Fitting a two-helix minibinder to a basic patch on a bacterial endonuclease domain

A surface crowded with arginine and lysine poses an awkward chemical problem. These side chains are long, flexible and comfortable in water, so a binder has to repay the cost of pinning them down and displacing that water. Our target, a bacterial endonuclease domain-containing protein, offers such a site, spread over helix, strand and loops.

The target sequence: MNKKYIQVARKLRKELTPAEKLVWQHLRRKQLLGLKFRRQAPIGKYIVDFACFEKRLVIEIDGGQHAEDIKEKDEERDEFLRQQGFKVFRFWNVDVYKNIRGVLESVVDYLSLPSP

The starting design, a 73-residue minibinder: MKKKLTEADKIRLLFFAYELIDLIEDMGGLAKKIKKSKGKERKKYRKFYELTYEEYKEAMEEREEFIIKVLNQ

A model of the two together, with the target as the first chain:
Amino acid sequence: MNKKYIQVARKLRKELTPAEKLVWQHLRRKQLLGLKFRRQAPIGKYIVDFACFEKRLVIEIDGGQHAEDIKEKDEERDEFLRQQGFKVFRFWNVDVYKNIRGVLESVVDYLSLPSP
Amino acid sequence: MKKKLTEADKIRLLFFAYELIDLIEDMGGLAKKIKKSKGKERKKYRKFYELTYEEYKEAMEEREEFIIKVLNQ
């Protein structure tokens, strides 16, 4: 069995973190502007936390790590996602816990911008 | 000429399976809440159940469309 397939299967079986669960409770059932969000969605070689394919939007919830290490790997991942046409939002676990409303408002504000 | 499922196709099918399981479990939990509630709360849970059922149907259709696409490409 291919190691990549096994790794994806393990990620899909993982329970969401508490921060991810909190965000999902507000995204599920088309609650955000009537848009369908999917959790643990595959895009290329990456599994993203949440995606809205209709609007080409990705939401990632990050735990604490060394900023330099996170920045390098996140940039490579973000560049790939942007090349596929996705807008990527990244929020820290702490921001989700402390200000879920602000997290969601940032996404809503982006989605509410006029199209040119 | 015959086409085989790629590793990416297999990953996509696995994603559909977990998505459908999650929706089924969500509907099951909502059914329990409907049974245990009354009035305004029951009406709320019925609404959530209907929305989740629509998502389940959409997910089933998307999975079927994907399977047809990859078998016919």
């Amino acid at each position: 069995m291919n190691k990549k397939y096994i790794q994806v299967a393990r990620k899909l079986r993982k329970e969401l973190t508490p921060a991810e669960k909190l965000v999902w409770q507000h995204l599920r059932r088309k609650q955000l502007l009537g848009l369908k969000f999917r959790r643990q969605a595959p895009i290329g070689k990456y599994i993203v936390d949440f995606a809205c394919f209709e609007k080409r939007l990705v939401i990632e919830i990050d735990g604490g790590q060394h900023a330099e290490d996170i920045k390098e790997k996140d940039e490579e991942r973000d560049e790939f996602l942007r090349q596929q046409g996705f807008k990527v939002f990244r929020f820290w676990n702490v921001d989700v816990y402390k200000n879920i409303r602000g997290v969601l408002e940032s996404v809503v504000d982006y989605l509410s911008l006029p199209s040119p | 000429m015959k086409k085989k499922l790629t590793e990416a196709d297999k990953i996509r099918l696995l994603f559909f399976a977990y998505e459908l399981i999650d929706l089924i479990e969500d509907m099951g939990g909502l059914a329990k809440k409907i049974k245990k509630s009354k009035g305004k709360e029951r009406k709320k849970y019925r609404k959530f159940y209907e929305l989740t059922y629509e998502e389940y149907k959409e997910a089933m259709e998307e999975r079927e469309e994907f399977i047809i696409k990859v078998l016919n490409q």

Every structure here is a computed model, and every gain, loss or lack of change is likewise an estimate, with nothing measured. Each mutant is compared with the parent sequence, meaning the best design so far. Substitutions are always in the binder, which at the outset has no reliable predicted pose on the target.

What does L30W, a much larger side chain in the first helix, do? Without a settled pose, L30 has no known partner. Predicted binding is weaker. The tryptophan mutant is just as hard to place, so no contact explains the loss.

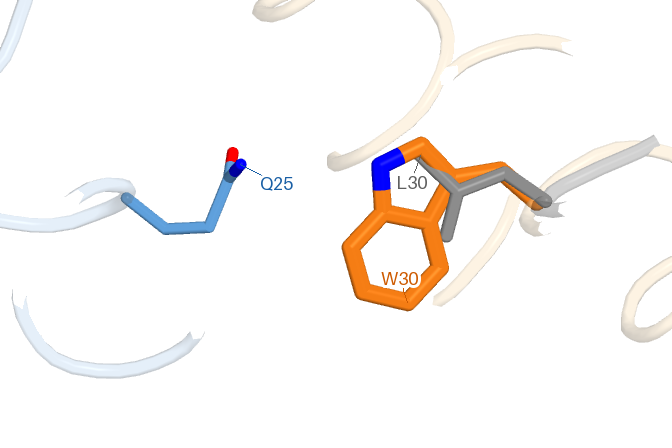
L30W near target Q25, with the old binder laid onto the new pose, the old side chain gray, the new one orange and target residues blue. Each close-up shows one of several predicted models, with close polar atoms joined by dashes; the discussion ignores those that don't recur across predictions.

Does Q73E, an added negative charge at the binder's tail, matter? Q73 also has no contacts we can assign. The calculation finds about the same binding, the pose remains uncertain, and the parent keeps its glutamine.

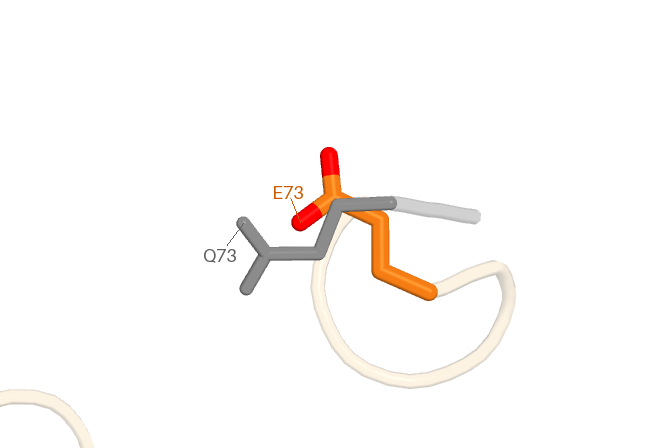
Q73E, with no target residue close enough to draw.

What about reversing a charge in the second helix with E55R? The partners of E55 are so far unknown. The substitution is disfavored by the calculation. No dependable pose emerges, although trading an acid for a base could plausibly work against so positive a target.

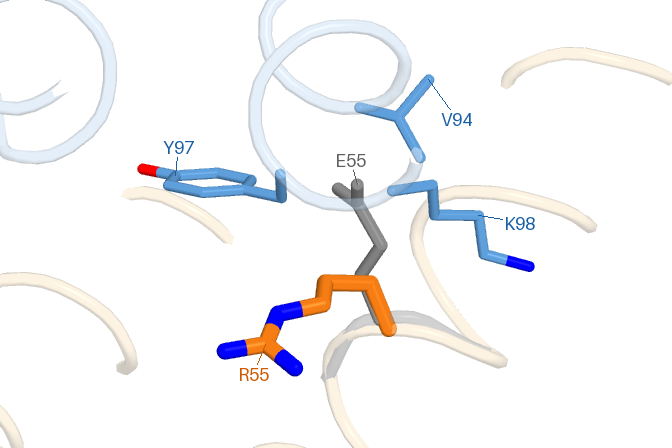
E55R with target V94, Y97 and K98, the old binder laid onto the new pose.

How does E62R, the same reversal two turns along, fare? E62 cannot yet be placed against the target either. This mutant is predicted to diminish binding. Charge repulsion is again a reasonable guess, with no trustworthy structure to check it against.

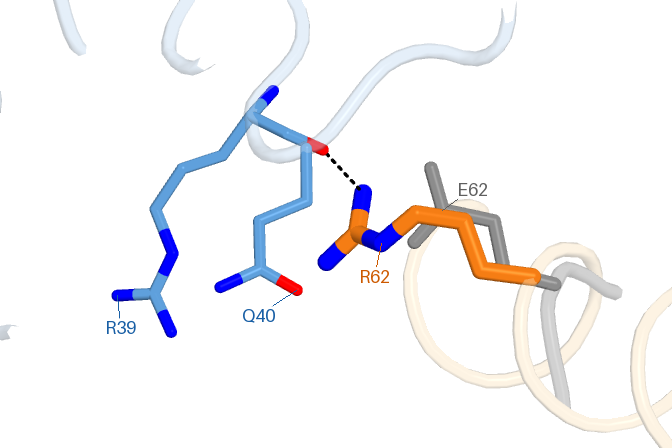
E62R with target R39 and Q40, the old binder laid onto the new pose.

Is there a use for an aromatic ring in the second helix, as in T52Y? The small threonine has no established contact. The change is computed to be unfavorable, and the still unsettled model cannot say why.

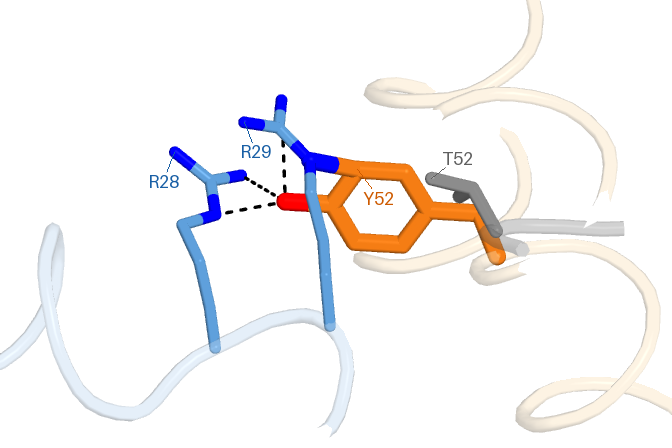
T52Y with target R28 and R29.

And next door, what comes of L51F? The leucine's surroundings at the interface are equally undefined. Predicted binding is weaker with phenylalanine. There is still no credible pose to interpret, and the starting design remains the parent.

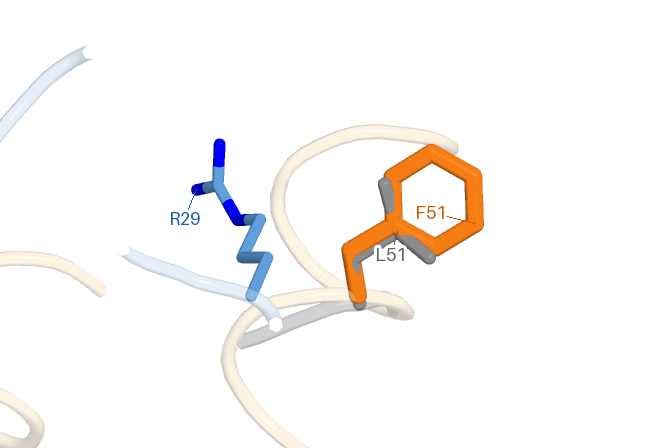
L51F with target R29, the old binder laid onto the new pose.

What happens with Y18R+E55D, one substitution in each helix? Neither Y18 nor E55 has an identifiable partner beforehand. The pair is predicted to boost binding and becomes the parent sequence, now with a defined pose. Binder R18 hydrogen-bonds to the backbone of target L12, R39 and Q40, and also to the Q40 side chain, while binder D55 forms a salt bridge with target K30. Arginine's guanidinium group can donate hydrogen bonds in several directions, which may anchor the helix despite the like charge of target R39 nearby. Because the substitutions arrive together, neither can take the credit alone.

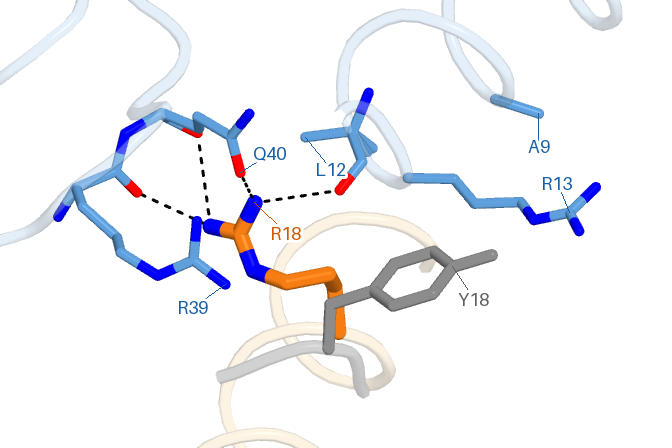
Y18R with target A9, L12, R13, R39 and Q40.

What does shrinking a first-helix side chain with F15V do? In the new parent, F15 rests against target R38, Q40, A41 and P42. The calculation disfavors the mutant, and the pose becomes uncertain again. Valine is probably too short to cover the surface that the ring spans.

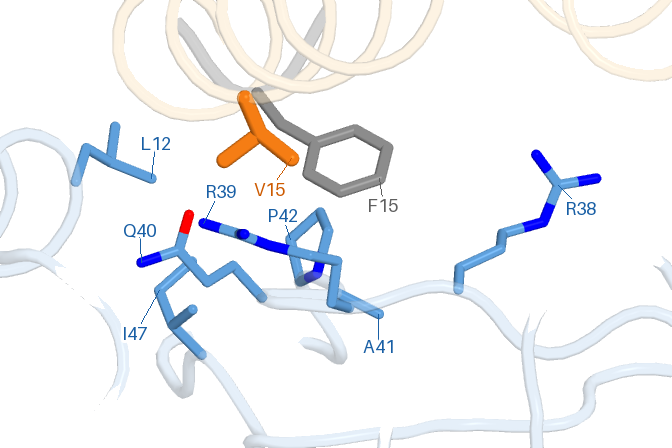
F15V with target L12, R38, R39, Q40, A41, P42 and I47.

How about A8Q, near the start of that helix? Binder A8 makes no persistent contact with the target. Predicted binding is stronger, and the glutamine is carried forward. It only grazes target G44. A longer polar side chain may reach a loop that alanine cannot, but this is thin evidence for a mechanism.

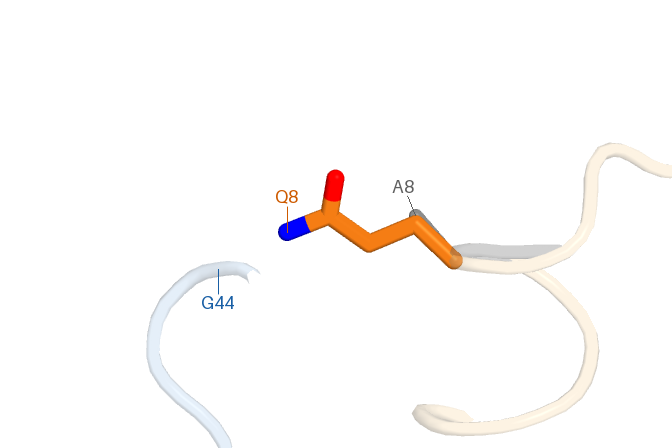
A8Q with target G44.

Does the position of a methyl branch matter, as in I11L? Binder I11 nestles against target V8 and P42. The swap is computed to be unfavorable. Leucine holds no steady target contact, and although binder R12 now meets target P42, binder F15 loses target L12. The two isomers are similarly hydrophobic, so shape is the likely difference.

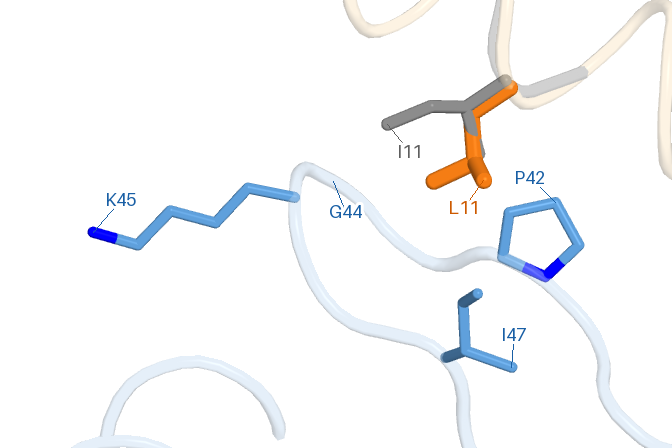
I11L with target P42, G44, K45 and I47, the old binder laid onto the new pose.

What does the extra hydroxyl of F48Y do? F48, in the second helix, lies against target R29. Predicted binding is essentially unchanged, so phenylalanine stays. Tyrosine keeps the same contact, and binder E7 picks up one with target Y5. The shared ring seems to be what meets the arginine, with the hydroxyl adding little.

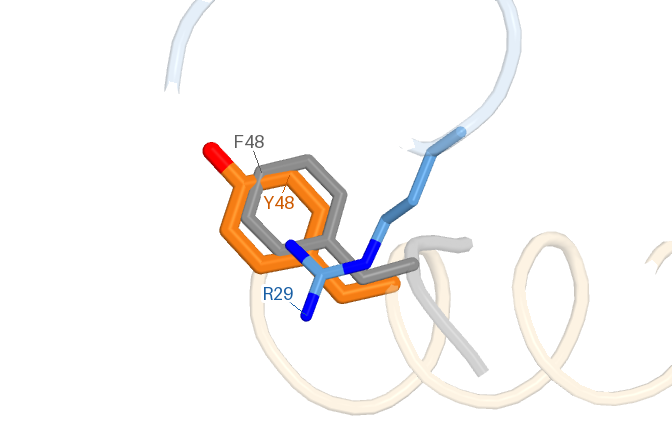
F48Y with target R29.

Can M60K, elsewhere on the second helix, make a difference? M60 has no lasting contact with the target. The mutant is favored by the calculation and becomes the parent sequence. The lysine makes no steady contact either, so the interface does not explain the gain. Lysine may simply suit this part of the binder's own surface better.

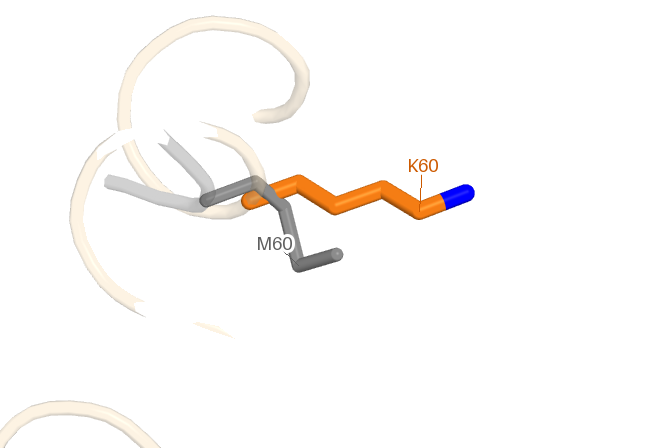
M60K, with no target residue within drawing range.

How does the larger side chain of I11Y fare? In the current parent, I11 touches target Y5, V8 and P42. Predicted binding is far weaker. The tyrosine hydrogen-bonds to the backbone of target Y5 and still meets Y5 and V8, but it gives up P42, and binder L14 loses target A9. Taken with the leucine result, this suggests that isoleucine fits unusually well between the target's helix and strand, and that a new hydrogen bond cannot replace that fit.

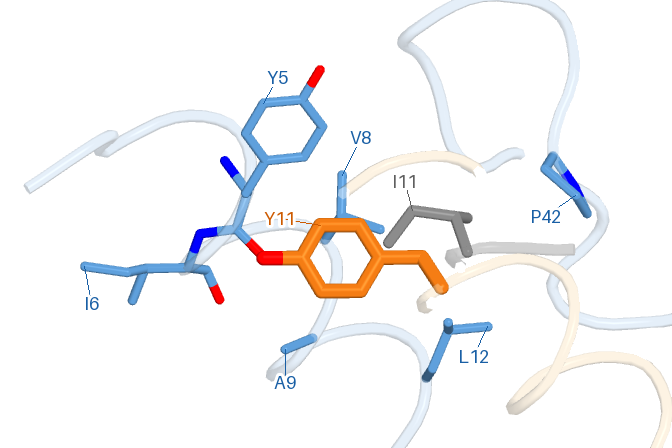
I11Y with target Y5, I6, V8, A9, L12 and P42.

What follows from exchanging a charge for a ring with E62F? Binder E62 now forms a salt bridge with target R38. The substitution is predicted to diminish binding sharply. Phenylalanine lies against R38 but cannot pair with its charge, and the bridge from binder E58 to target K36 disappears too. Since both arginine and phenylalanine do worse here, the negative charge is probably what counts.

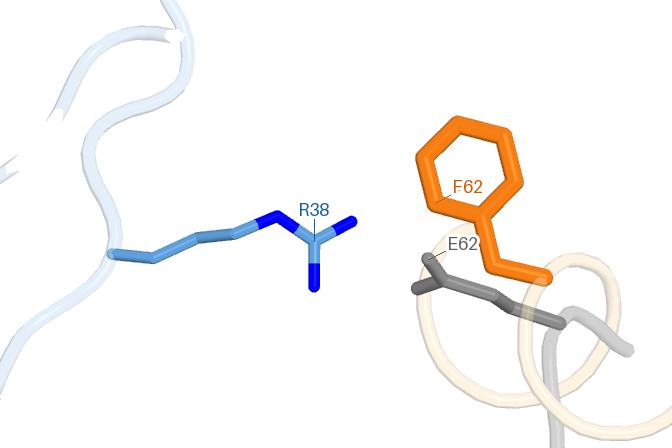
E62F with target R38.

What about K10V, which puts a small hydrophobic residue in the first helix? Binder K10 has no regular partner on the target. This change is computed to be favorable and joins the parent sequence. Valine settles against target Y5, and binder R18 gains contact with target L12. In exchange, binder Q8 loses a hydrogen bond to the backbone of target G44, and binder I11 and L14 lose target Y5 and A9, respectively. A nonpolar partner for the tyrosine ring, perhaps helped by having less positive charge near the target, appears to outweigh those losses.

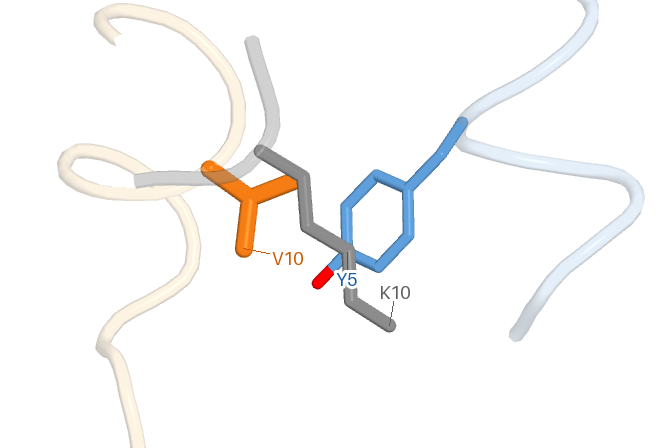
K10V with target Y5.

Does rearranging a side chain with L51I have any effect? In this parent, L51 does not consistently reach the target. Predicted binding is stronger, and the isoleucine is kept. It presses against target R29 and K30, whose long carbon stems offer nonpolar surface. Elsewhere, binder R18 gains a hydrogen bond to target Q40, binder E19 meets target R38, and binder L30 meets target R29. The hydrogen bond from binder T52 to target R29 is lost, as is the salt bridge from binder E58 to target K36. As phenylalanine was disfavored here earlier, compact branching probably matters more than bulk.

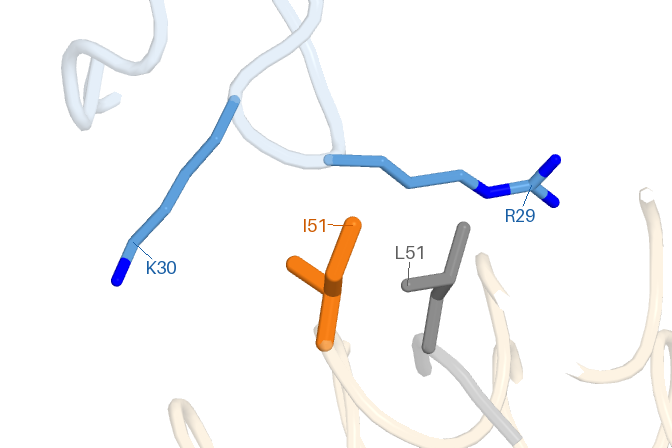
L51I with target R29 and K30.

How does F15V behave in this altered background? Binder F15 now sits against target L12, R38, A41 and P42. The calculation strongly disfavors the mutant. Valine retains L12 and P42 but no longer reaches R38 or A41. Binder I11 also loses target P42 and binder E19 loses its packing on target R38, while the return of the bridge between binder E58 and target K36 does not make up for it. The ring likely supports its neighbors' contacts as well as its own.

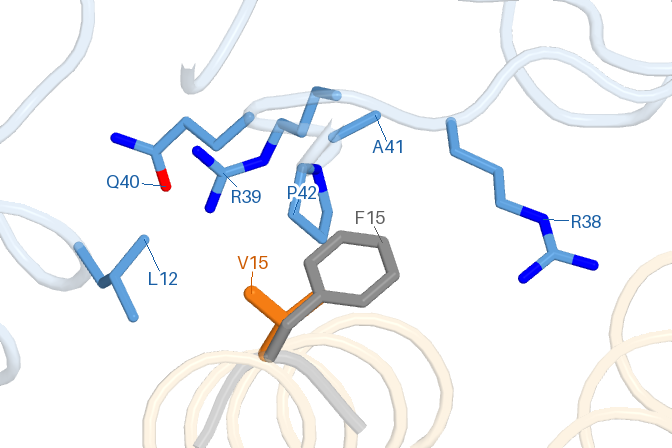
F15V with target L12, R38, R39, Q40, A41 and P42.

What does an aromatic ring do in L30F? Binder L30 leans on target R29. Predicted binding is much weaker. Phenylalanine still touches R29, but that arginine loses its salt bridge with binder D26 and its packing with binder F48. It also moves away from the like charge of binder K33, evidently too small a relief to compensate. A bulky ring may crowd R29 out of position, which would fit the earlier result with tryptophan.

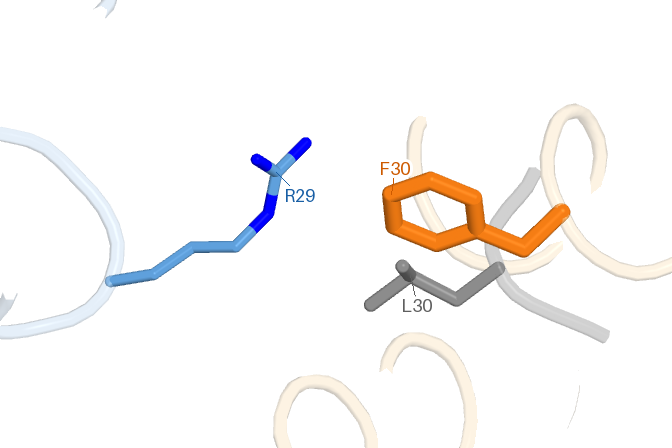
L30F with target R29.

The best design overall is the parent sequence that results from L51I, carrying A8Q+K10V+Y18R+L51I+E55D+M60K. Its predicted binding is far stronger than that of the starting design, and its interface is modelled with confidence.

The final sequence: MKKKLTEQDVIRLLFFARELIDLIEDMGGLAKKIKKSKGKERKKYRKFYEITYEDYKEAKEEREEFIIKVLNQ

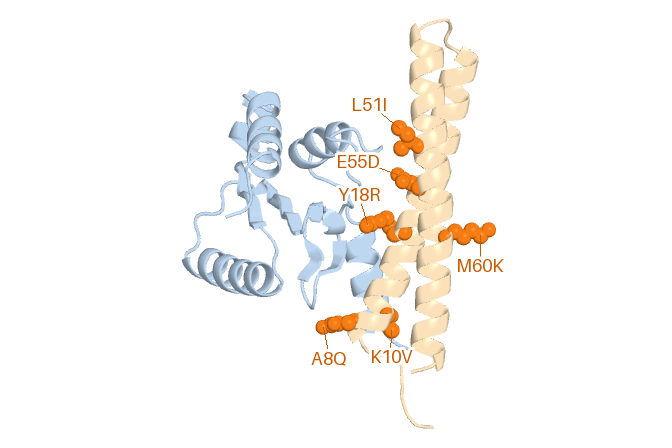
The whole final complex, with the target pale blue, the binder pale orange and the side chains that differ from the start as orange spheres.

So what does this target want from a binder? The predictions favor a closely fitted nonpolar face on the first helix: valine at binder position 10 against target Y5, isoleucine at 11 against target V8 and P42, leucine at 14 against target A9, and phenylalanine at 15 spanning target L12, R38, A41 and P42. Beside these, arginine at binder position 18 hydrogen-bonds to the target backbone at L12, R39 and Q40, though it was only tested together with E55D. At the edge, glutamine at binder position 8 meets target G44.

Around that core, the models favor acids facing the target's basic residues. Binder E7 pairs with target K4, binder E19 and E62 with target R38, binder D22 with target R39, binder D26 with target R28 and R29, and binder D55 with target K30. Of these, only positions 55 and 62 were varied. Target R29 also takes nonpolar company, from leucine at binder position 30, a ring at 48 and isoleucine at 51.

The calculations argue against shrinking binder F15, reshaping I11, placing aromatic rings at 30, 51 or 52, and giving up the acids at 55 and 62. Across this site, the favored design pairs the target's charged tips with acids and covers its nonpolar surfaces with side chains of closely matching size and shape.